Client: The target is the FAD-binding FR-type domain of the electron transfer subunit of a probable dihydroorotate dehydrogenase B (NAD(+)) from Methanopyrus kandleri.

Its sequence is: VKPIPAEVVENREECERTIVLRLRPERPIRWEPGQFLMLGISGVDEKPMAFSGGDDREFELTIEIVGPFTERCADLEPGDVVWVRGPYGKPFEV

My starting antibody Fv is: VH: QVQLVQSGAEVKKPGSSVKVSCKASGGTFNRKRINWVRQAPGQGLEWMGGILPLFGTKNYAQKFQGRVTITADKSTSTAYMELSSLRSEDTAVYYCARLSWTIVPFGWYLDVWGQGTTVTVSS VL: QSVLTQPPSASGTPGQRVTISCSGSSSFMGTRYINWYQQLPGTAPKLLIYDNNQRASGVPDRFSGSKSGTSASLAISGLQSEDEADYYCAATAEDSLDVVFGGGIKLTVL

This is the structural model for those sequences.
């Protein structure tokens, strides 16, 4: 599956070693709680990130800062473009 | 237009410690690593370590592990480097520098440097 | 020995083109971007070239960078007396964000 661009809308500190990225993808991505997204900052590297809020047009990823890739995530600013693929994984059951 | 301004020159005796400050202005401080690089007289640049102020996460060069402590104070936008058990060979200019990157191409580089702090260790 | 190797000095005359080199192992060079820092006498280093060939803001077009194989190069065309400085190549490890500097090269403008 080819990744699509998504604009960073917000990058906020959530709690200890954790940020929330709010993203607006080029086209809607339908997802359900329990699923994940592959997030890439370039064409070189991508990591799985859990959906944690929002809808198909604007959603949030909660990211623990554990290394250089996630440090790049913490430094993203509104207006930056990242690359996403998904959703993946099995939704939580009711 | 971020600027890094360092504390003034220090003269120290062997066995003591020095703590150098690096204050950021004109931009956000928390989300980019502040690194420390030293340069002994007539010598090249030597990386010592860095800190991500947002969460206080650190990396140290092996040579300095155990003697260097790098900290940051988000409320004052100031990073600190403390070097203990000073020796005459620690005489150097100490620089802070900010680690940055861009989405394209994608590398990491030191885009802003402080003016340097001269530390002289003499008996 | 050193991860990044630079000759200790180089020289040129005003108006010439000079090329300053930086080399490393194929494994080191193949996975990393090379940055260049200029240090004028008595001053702090400043970023000149980042990510192999990108000029930092305010750096004149006569400075250019490249990387090929085990070598990176900084070229200065139209050499000027104010280009007399020390030049350092450097790289940042992607896994740890540790920074490695070359030994530096003193450029003299005759």
């Amino acid at each position: 599956v080819k990744p699509i661009p998504a604009e960073v809308v917000e990058n906020r500190e959530e709690c200890e070693r954790t940020i929330v990225l709010r993203l607006r993808p080029e086209r809607p991505i339908r997802w359900e709680p329990g699923q994940f997204l592959m997030l890439g900052i370039s064409g070189v590297d991508e990591k799985p990130m859990a959906f944690s809020g929002g809808d198909d047009r604007e959603f949030e990823l909660t990211i623990e800062i554990v290394g250089p890739f996630t440090e790049r995530c913490a430094d993203l600013e509104p207006g930056d473009v990242v690359w996403v693929r998904g959703p993946y994984g099995k939704p939580f059951e009711v | 237009q971020v600027q890094l301004v360092q504390s003034g020159a220090e003269v120290k005796k062997p066995g003591s410690s020095v703590k150098v400050s690096c204050k950021a202005s004109g931009g956000t401080f928390n989300r980019k690593r502040i690194n420390w690089v030293r340069q002994a007289p007539g010598q090249g640049l030597e990386w010592m370590g860095g800190i991500l102020p947002l969460f206080g996460t650190k990396n140290y060069a092996q040579k300095f592990q155990g003697r260097v402590t790098i900290t940051a104070d988000k409320s004052t936008s100031t990073a600190y480097m403390e070097l203990s058990s000073l020796r005459s060979e620690d005489t150097a200019v100490y620089y802070c520098a900010r680690l940055s990157w861009t989405i394209v191409p994608f590398g990491w580089y030191l885009d802003v440097w402080g003016q340097g702090t001269t530390v002289t260790v003499s008996s | 020995q050193s991860v990044l190797t630079q000759p200790p000095s180089a020289s040129g005359t005003p108006g010439q083109r000079v090329t300053i080199s930086c080399s490393g192992s194929s494994s080191f060079m193949g996975t990393r971007y090379i940055n260049w820092y200029q240090q004028l006498p008595g001053t702090a280093p400043k970023l000149l070239i980042y990510d192999n060939n990108q000029r930092a803001s305010g750096v004149p077009d006569r400075f250019s960078g490249s990387k090929s194989g085990t070598s990176a190069s900084l070229a200065i065309s139209g050499l000027q007396s104010e280009d007399e400085a020390d030049y350092y190549c450097a790289a940042t490890a992607e896994d740890s964000l540790d920074v490695v500097f070359g030994g530096g090269i003193k450029l003299t403008v005759l």

What is the site like?

Consultant: It spans a helical face carrying Pro68, Glu71, Arg72 and Asp75, a patch around Glu13, Arg17, Ile19 and Ile65, and another around Ile41, Ser42 and Leu76. Antibody residues carry a VH or VL label, and all others are the target's. Numbering runs sequentially along each chain, without an antibody scheme. All structures and binding outcomes here are predictions, with no experiments behind them.

Client: Would the VH Trp101Asn mutant bind more weakly than the starting design, or more strongly?

Consultant: Far more weakly, by prediction. This CDR-H3 tryptophan lies against Ile41, Arg72, Asp75 and Leu76 and hydrogen-bonds to Asp75. With asparagine, no reliable complex emerges. Asparagine can donate a hydrogen bond, but probably cannot replace the broad ring surface.

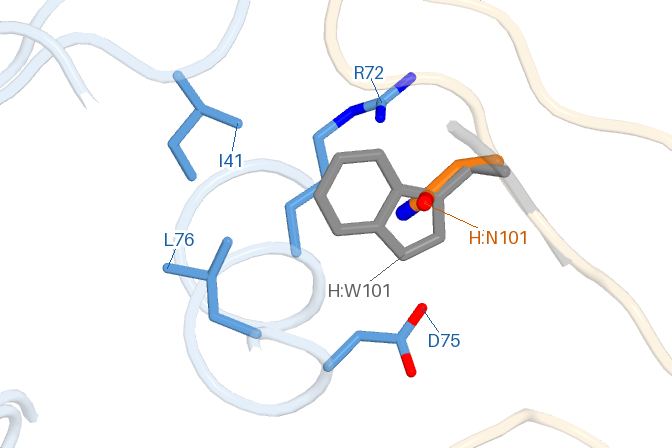
VH Trp101Asn, with the old side chain in gray, the new one in orange, and target residues Ile41, Arg72, Asp75 and Leu76 in blue. Dashes in these pictures mark polar contacts in a single prediction; the text follows the consensus of the predictions, so the two can differ.

Client: Describe how VH Val104Gly binds compared with the running best.

Consultant: It is predicted to bind about equally, so valine stays. Neither residue makes a lasting target contact from this CDR-H3 position. Nearby, VH Ile103 and VH Phe106 lose their packing against Ile41, at little apparent cost.

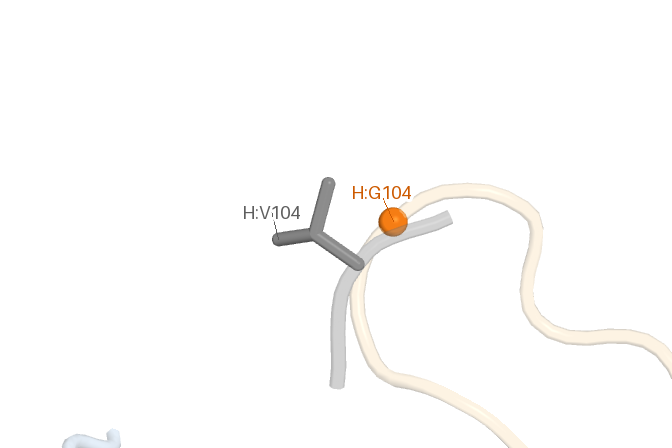
VH Val104Gly, with no target residue near enough to be drawn.

Client: If VH Ile103Gly were the only difference, would binding remain the same?

Consultant: No, predicted binding drops sharply. The isoleucine rests against Ile41, while the mutant cannot be placed with confidence. The previous mutant sheds that contact harmlessly, so its loss alone is a poor explanation. Glycine here may also loosen CDR-H3.

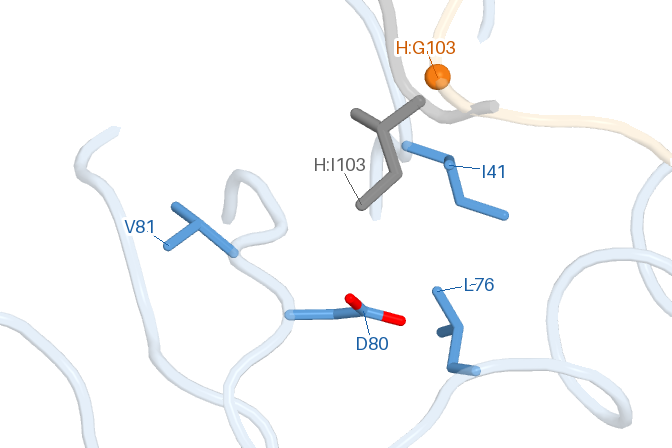
VH Ile103Gly laid onto the earlier design's pose, beside target Ile41, Leu76, Asp80 and Val81.

Client: Does VH Trp108Tyr weaken or strengthen the grip?

Consultant: It greatly weakens the predicted grip. This CDR-H3 tryptophan covers Pro68 and Arg72 on the helix, and tyrosine yields no dependable binding mode. The smaller, more polar ring may be unable to span both residues.

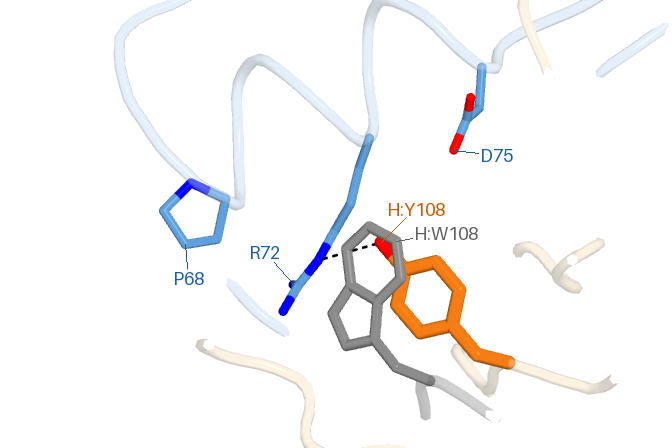
VH Trp108Tyr with target Pro68, Arg72 and Asp75.

Client: Would VH Leu52Lys bind more weakly than the running best, or more strongly?

Consultant: Much more weakly, the prediction says. The CDR-H2 leucine sits against Glu71, and the mutant's placement is uncertain. Lysine might seem a natural partner for glutamate, but VH Arg33 already pairs with Glu71, and another positive charge may be hard to accommodate.

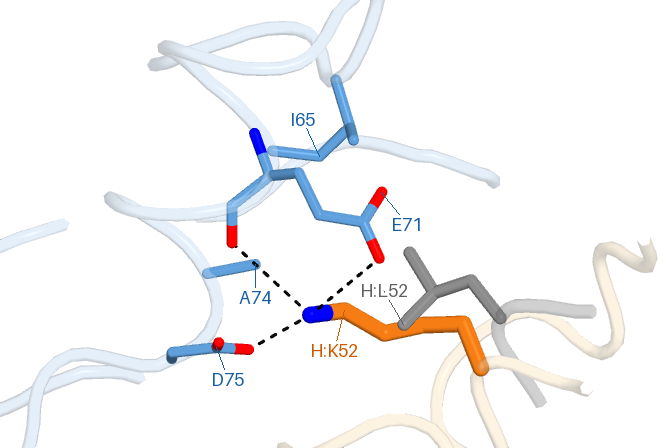
VH Leu52Lys with target Ile65, Glu71, Ala74 and Asp75.

Client: How does VH Phe55Tyr compare with the running best?

Consultant: It is expected to bind far more weakly. This CDR-H2 ring nestles among Glu13, Glu16, Arg17, Thr18, Ile19 and Ile65, and tyrosine gives no convincing complex. Its extra hydroxyl may lack room, or be buried without a hydrogen-bond partner.

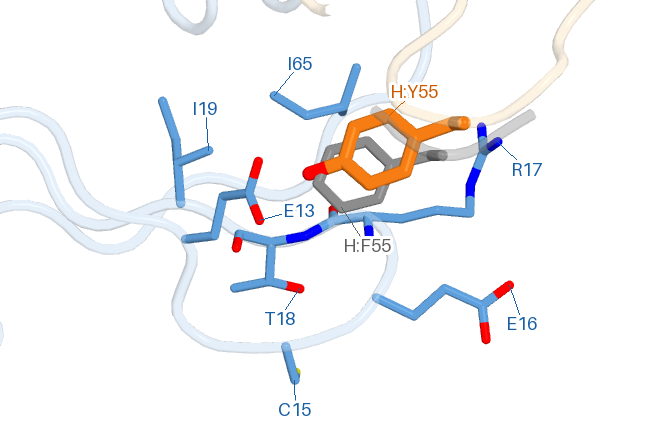
VH Phe55Tyr among target Glu13, Glu16, Arg17, Thr18, Ile19 and Ile65.

Client: With VH Arg33Ser and VH Phe55Leu together, would binding stay the same?

Consultant: No, computed binding falls steeply, and no trustworthy arrangement remains. Serine cannot reproduce the CDR-H1 arginine's salt bridge to Glu71, and leucine offers less surface to the patch around Ile19. Either substitution, or both, could be responsible.

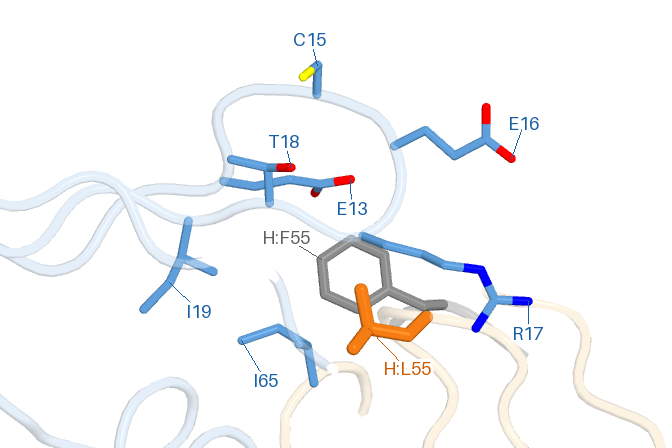
VH Phe55Leu laid onto the earlier design's pose, near target Glu13, Arg17, Ile19 and Ile65.

Client: Does pairing VH Arg33Lys with VH Trp101Tyr weaken or strengthen the grip?

Consultant: It weakens the modelled grip severely. The original residues supply the Glu71 salt bridge and the packing and hydrogen bond around Asp75, while the mutant's contacts cannot be assigned reliably. Charge and aromatic character are preserved, so exact shape probably matters at one position or both.

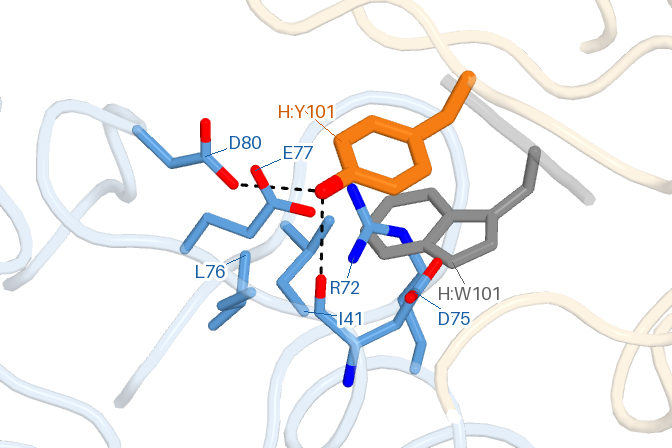
VH Trp101Tyr with target Ile41, Arg72, Asp75 and Leu76.

Client: Would VH Leu54Tyr be weaker than the running best, or stronger?

Consultant: Far weaker is the prediction. This CDR-H2 leucine only grazes Glu13, Ile19 and Ala74, yet the mutant finds no settled position. Such light contacts do not explain the loss, though the bulkier ring might crowd the interface.

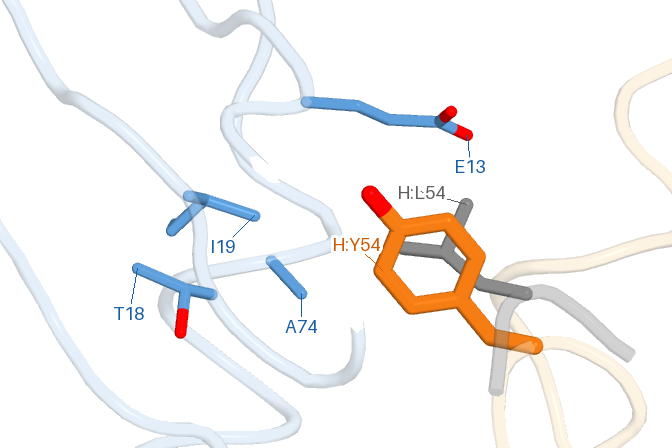
VH Leu54Tyr with target Glu13, Thr18, Ile19 and Ala74.

Client: Describe how the mutant with VH Phe106Pro and VH Trp108Tyr binds.

Consultant: It is predicted to bind much more weakly, so the starting design remains the running best. VH Phe106 touches Ile41, Ser42 and Arg72, with a backbone hydrogen bond to Arg72, while VH Trp108 covers Pro68 and Arg72. The mutant has no credible bound structure. VH Trp108Tyr is very damaging alone, so this says little about the proline.

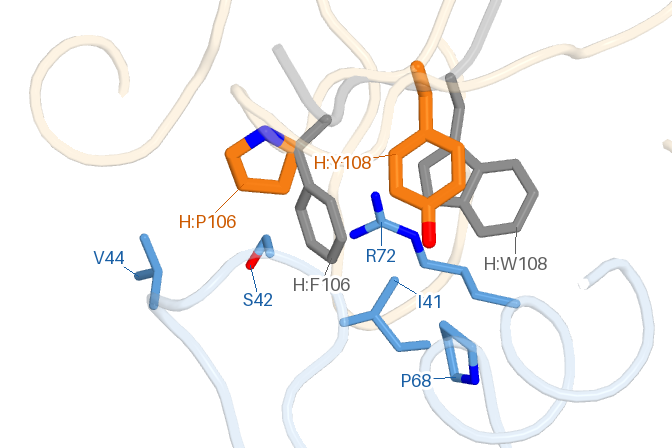
VH Phe106Pro and VH Trp108Tyr with target Ile41, Ser42, Val44, Pro68 and Arg72.

Client: If VH Ile103Leu and VL Glu94Met were the only differences, would binding hold steady?

Consultant: No, it is expected to fall a long way, with the mutant's placement unresolved. Methionine cannot form the CDR-L3 glutamate's salt bridge to Arg72, and leucine reshapes the side chain that meets Ile41. The lost charge is a plausible cause, but the effects cannot be separated.

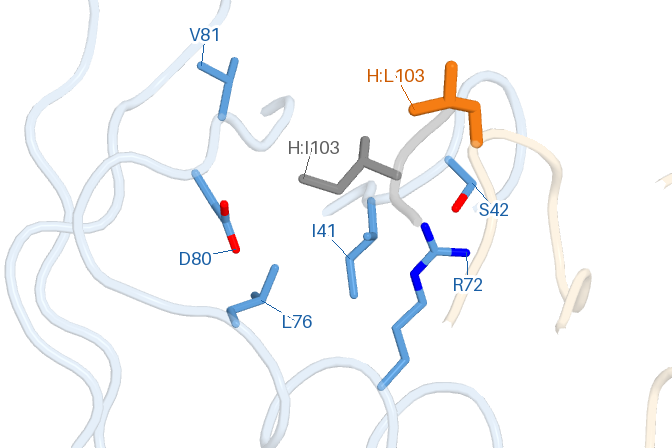
VH Ile103Leu with target Ile41, Ser42, Arg72, Leu76 and Asp80.

Client: Does VH Thr57Ile weaken or strengthen the grip?

Consultant: It greatly strengthens the predicted grip, and this mutant becomes the running best. The CDR-H2 threonine merely brushes Arg17 and Glu71, whereas isoleucine packs against Arg17 and Ile65. A larger, nonpolar side chain probably suits Ile65 and the hydrocarbon stretch of Arg17, extending the patch that VH Phe55 occupies.

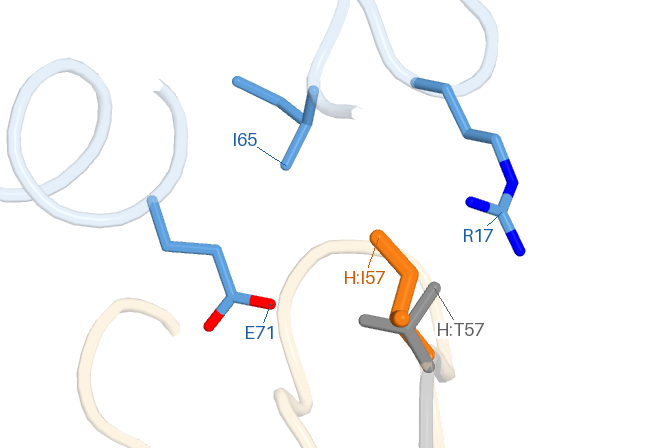
VH Thr57Ile with target Arg17, Ile65 and Glu71.

Client: Would adding VH Pro105Ala and VH Phe106Pro make that design weaker or stronger?

Consultant: Stronger, by prediction, and both are carried forward. Neither residue at VH 105 holds a steady target contact. At VH 106, proline trades the ring's packing against Ile41, Ser42 and Arg72 for contact with Val44, keeping the backbone hydrogen bond to Arg72. Moving the proline along may favor a useful CDR-H3 shape, though neither substitution can take sole credit.

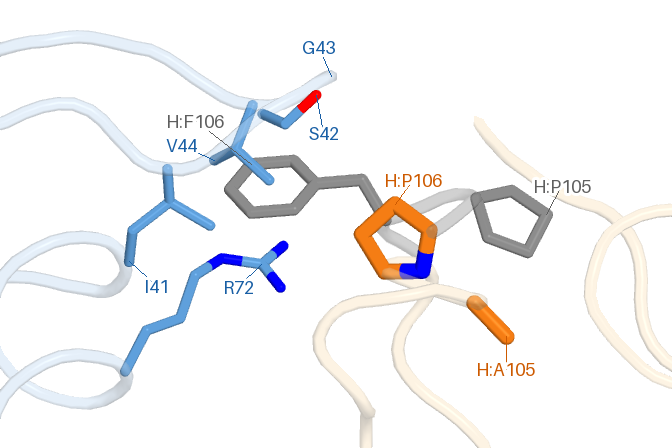
VH Pro105Ala and VH Phe106Pro with target Ile41, Ser42, Gly43, Val44 and Arg72.

Client: How does VH Val104Gly compare with the running best in this background?

Consultant: It is predicted to bind more tightly, and it is kept. Valine has no stable target contact, while glycine forms a backbone-to-backbone hydrogen bond with Ser42. VH Ile103 gains packing against Ile41, as does VH Arg31 against Asp75, while VH Pro106 leaves Val44. The same substitution is neutral in the starting design, so glycine's backbone freedom seems to help only in the altered setting, perhaps because of the shifted proline.

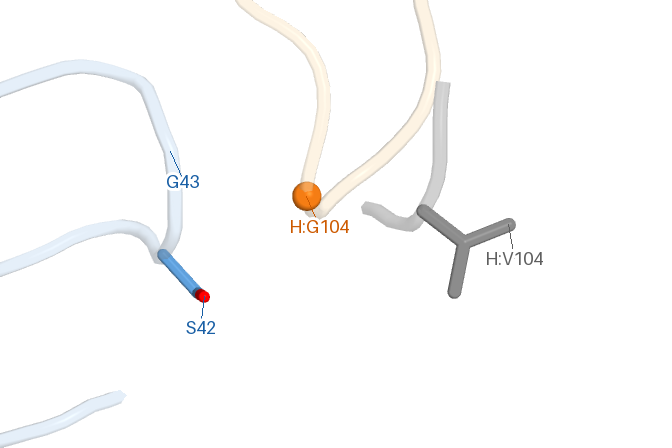
VH Val104Gly with target Ser42 and Gly43.

Client: If VH Leu52Gly were the only difference from the running best, would binding remain the same?

Consultant: No, predicted binding decreases greatly, so leucine stays. Glycine gives up the packing against Glu71 and makes no lasting contact, and VH Arg31 loses a hydrogen bond to Asn11. Together with the lysine mutant, this suggests a need for nonpolar bulk here.

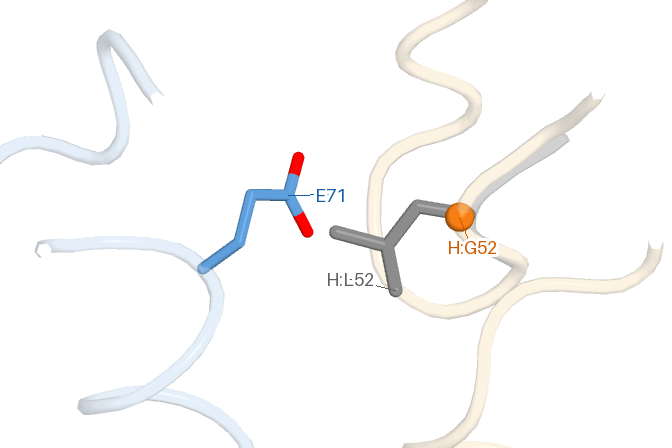
VH Leu52Gly with target Glu71.

Client: Which design is best overall?

Consultant: The one combining VH Thr57Ile, VH Val104Gly, VH Pro105Ala and VH Phe106Pro. It is predicted to bind far better than the start, with a confidently modelled interface.

Its sequence is: VH: QVQLVQSGAEVKKPGSSVKVSCKASGGTFNRKRINWVRQAPGQGLEWMGGILPLFGIKNYAQKFQGRVTITADKSTSTAYMELSSLRSEDTAVYYCARLSWTIGAPGWYLDVWGQGTTVTVSS VL: QSVLTQPPSASGTPGQRVTISCSGSSSFMGTRYINWYQQLPGTAPKLLIYDNNQRASGVPDRFSGSKSGTSASLAISGLQSEDEADYYCAATAEDSLDVVFGGGIKLTVL

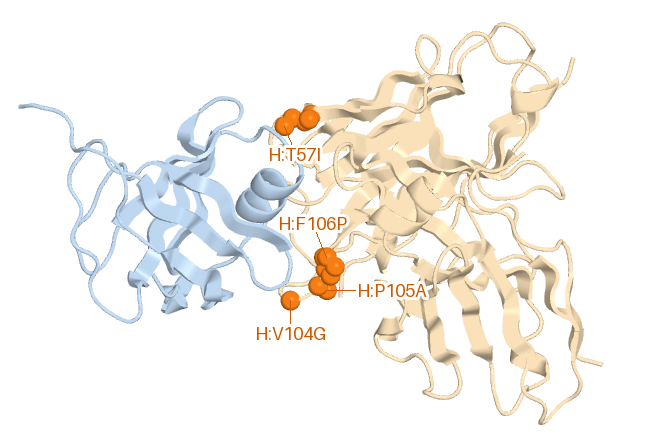
The final complex, with the target pale blue, the binder pale orange and side chains that differ from the start as orange spheres.

Client: What does this target want from a binder?

Consultant: The predictions favor large rings against the helix: VH Trp101 by Arg72 and Asp75, and VH Trp108 over Pro68 and Arg72. In CDR-H2 they favor closely fitted nonpolar side chains, with VH Leu52 against Glu71, VH Leu54 against Glu13, and VH Phe55 and VH Ile57 on the patch around Arg17 and Ile65.

Salt bridges surround this packing: VH Lys32 with Asp75, VH Arg33 with Glu71, framework VH Lys74 with Glu13, and VL Glu94 with Arg72. VH Arg31 adds hydrogen bonds to Asn11 and Ala74. No mutant isolates these residues, so their individual worth is uncertain.

In CDR-H3, the favored arrangement keeps VH Ile103 against Ile41 and Asp80, followed by glycine, alanine and proline, with backbone hydrogen bonds to Ser42 and Arg72. The predictions argue against shrinking either tryptophan, tyrosine at VH 54 or 55, lysine at VH 52, and glycine at VH 52 or 103.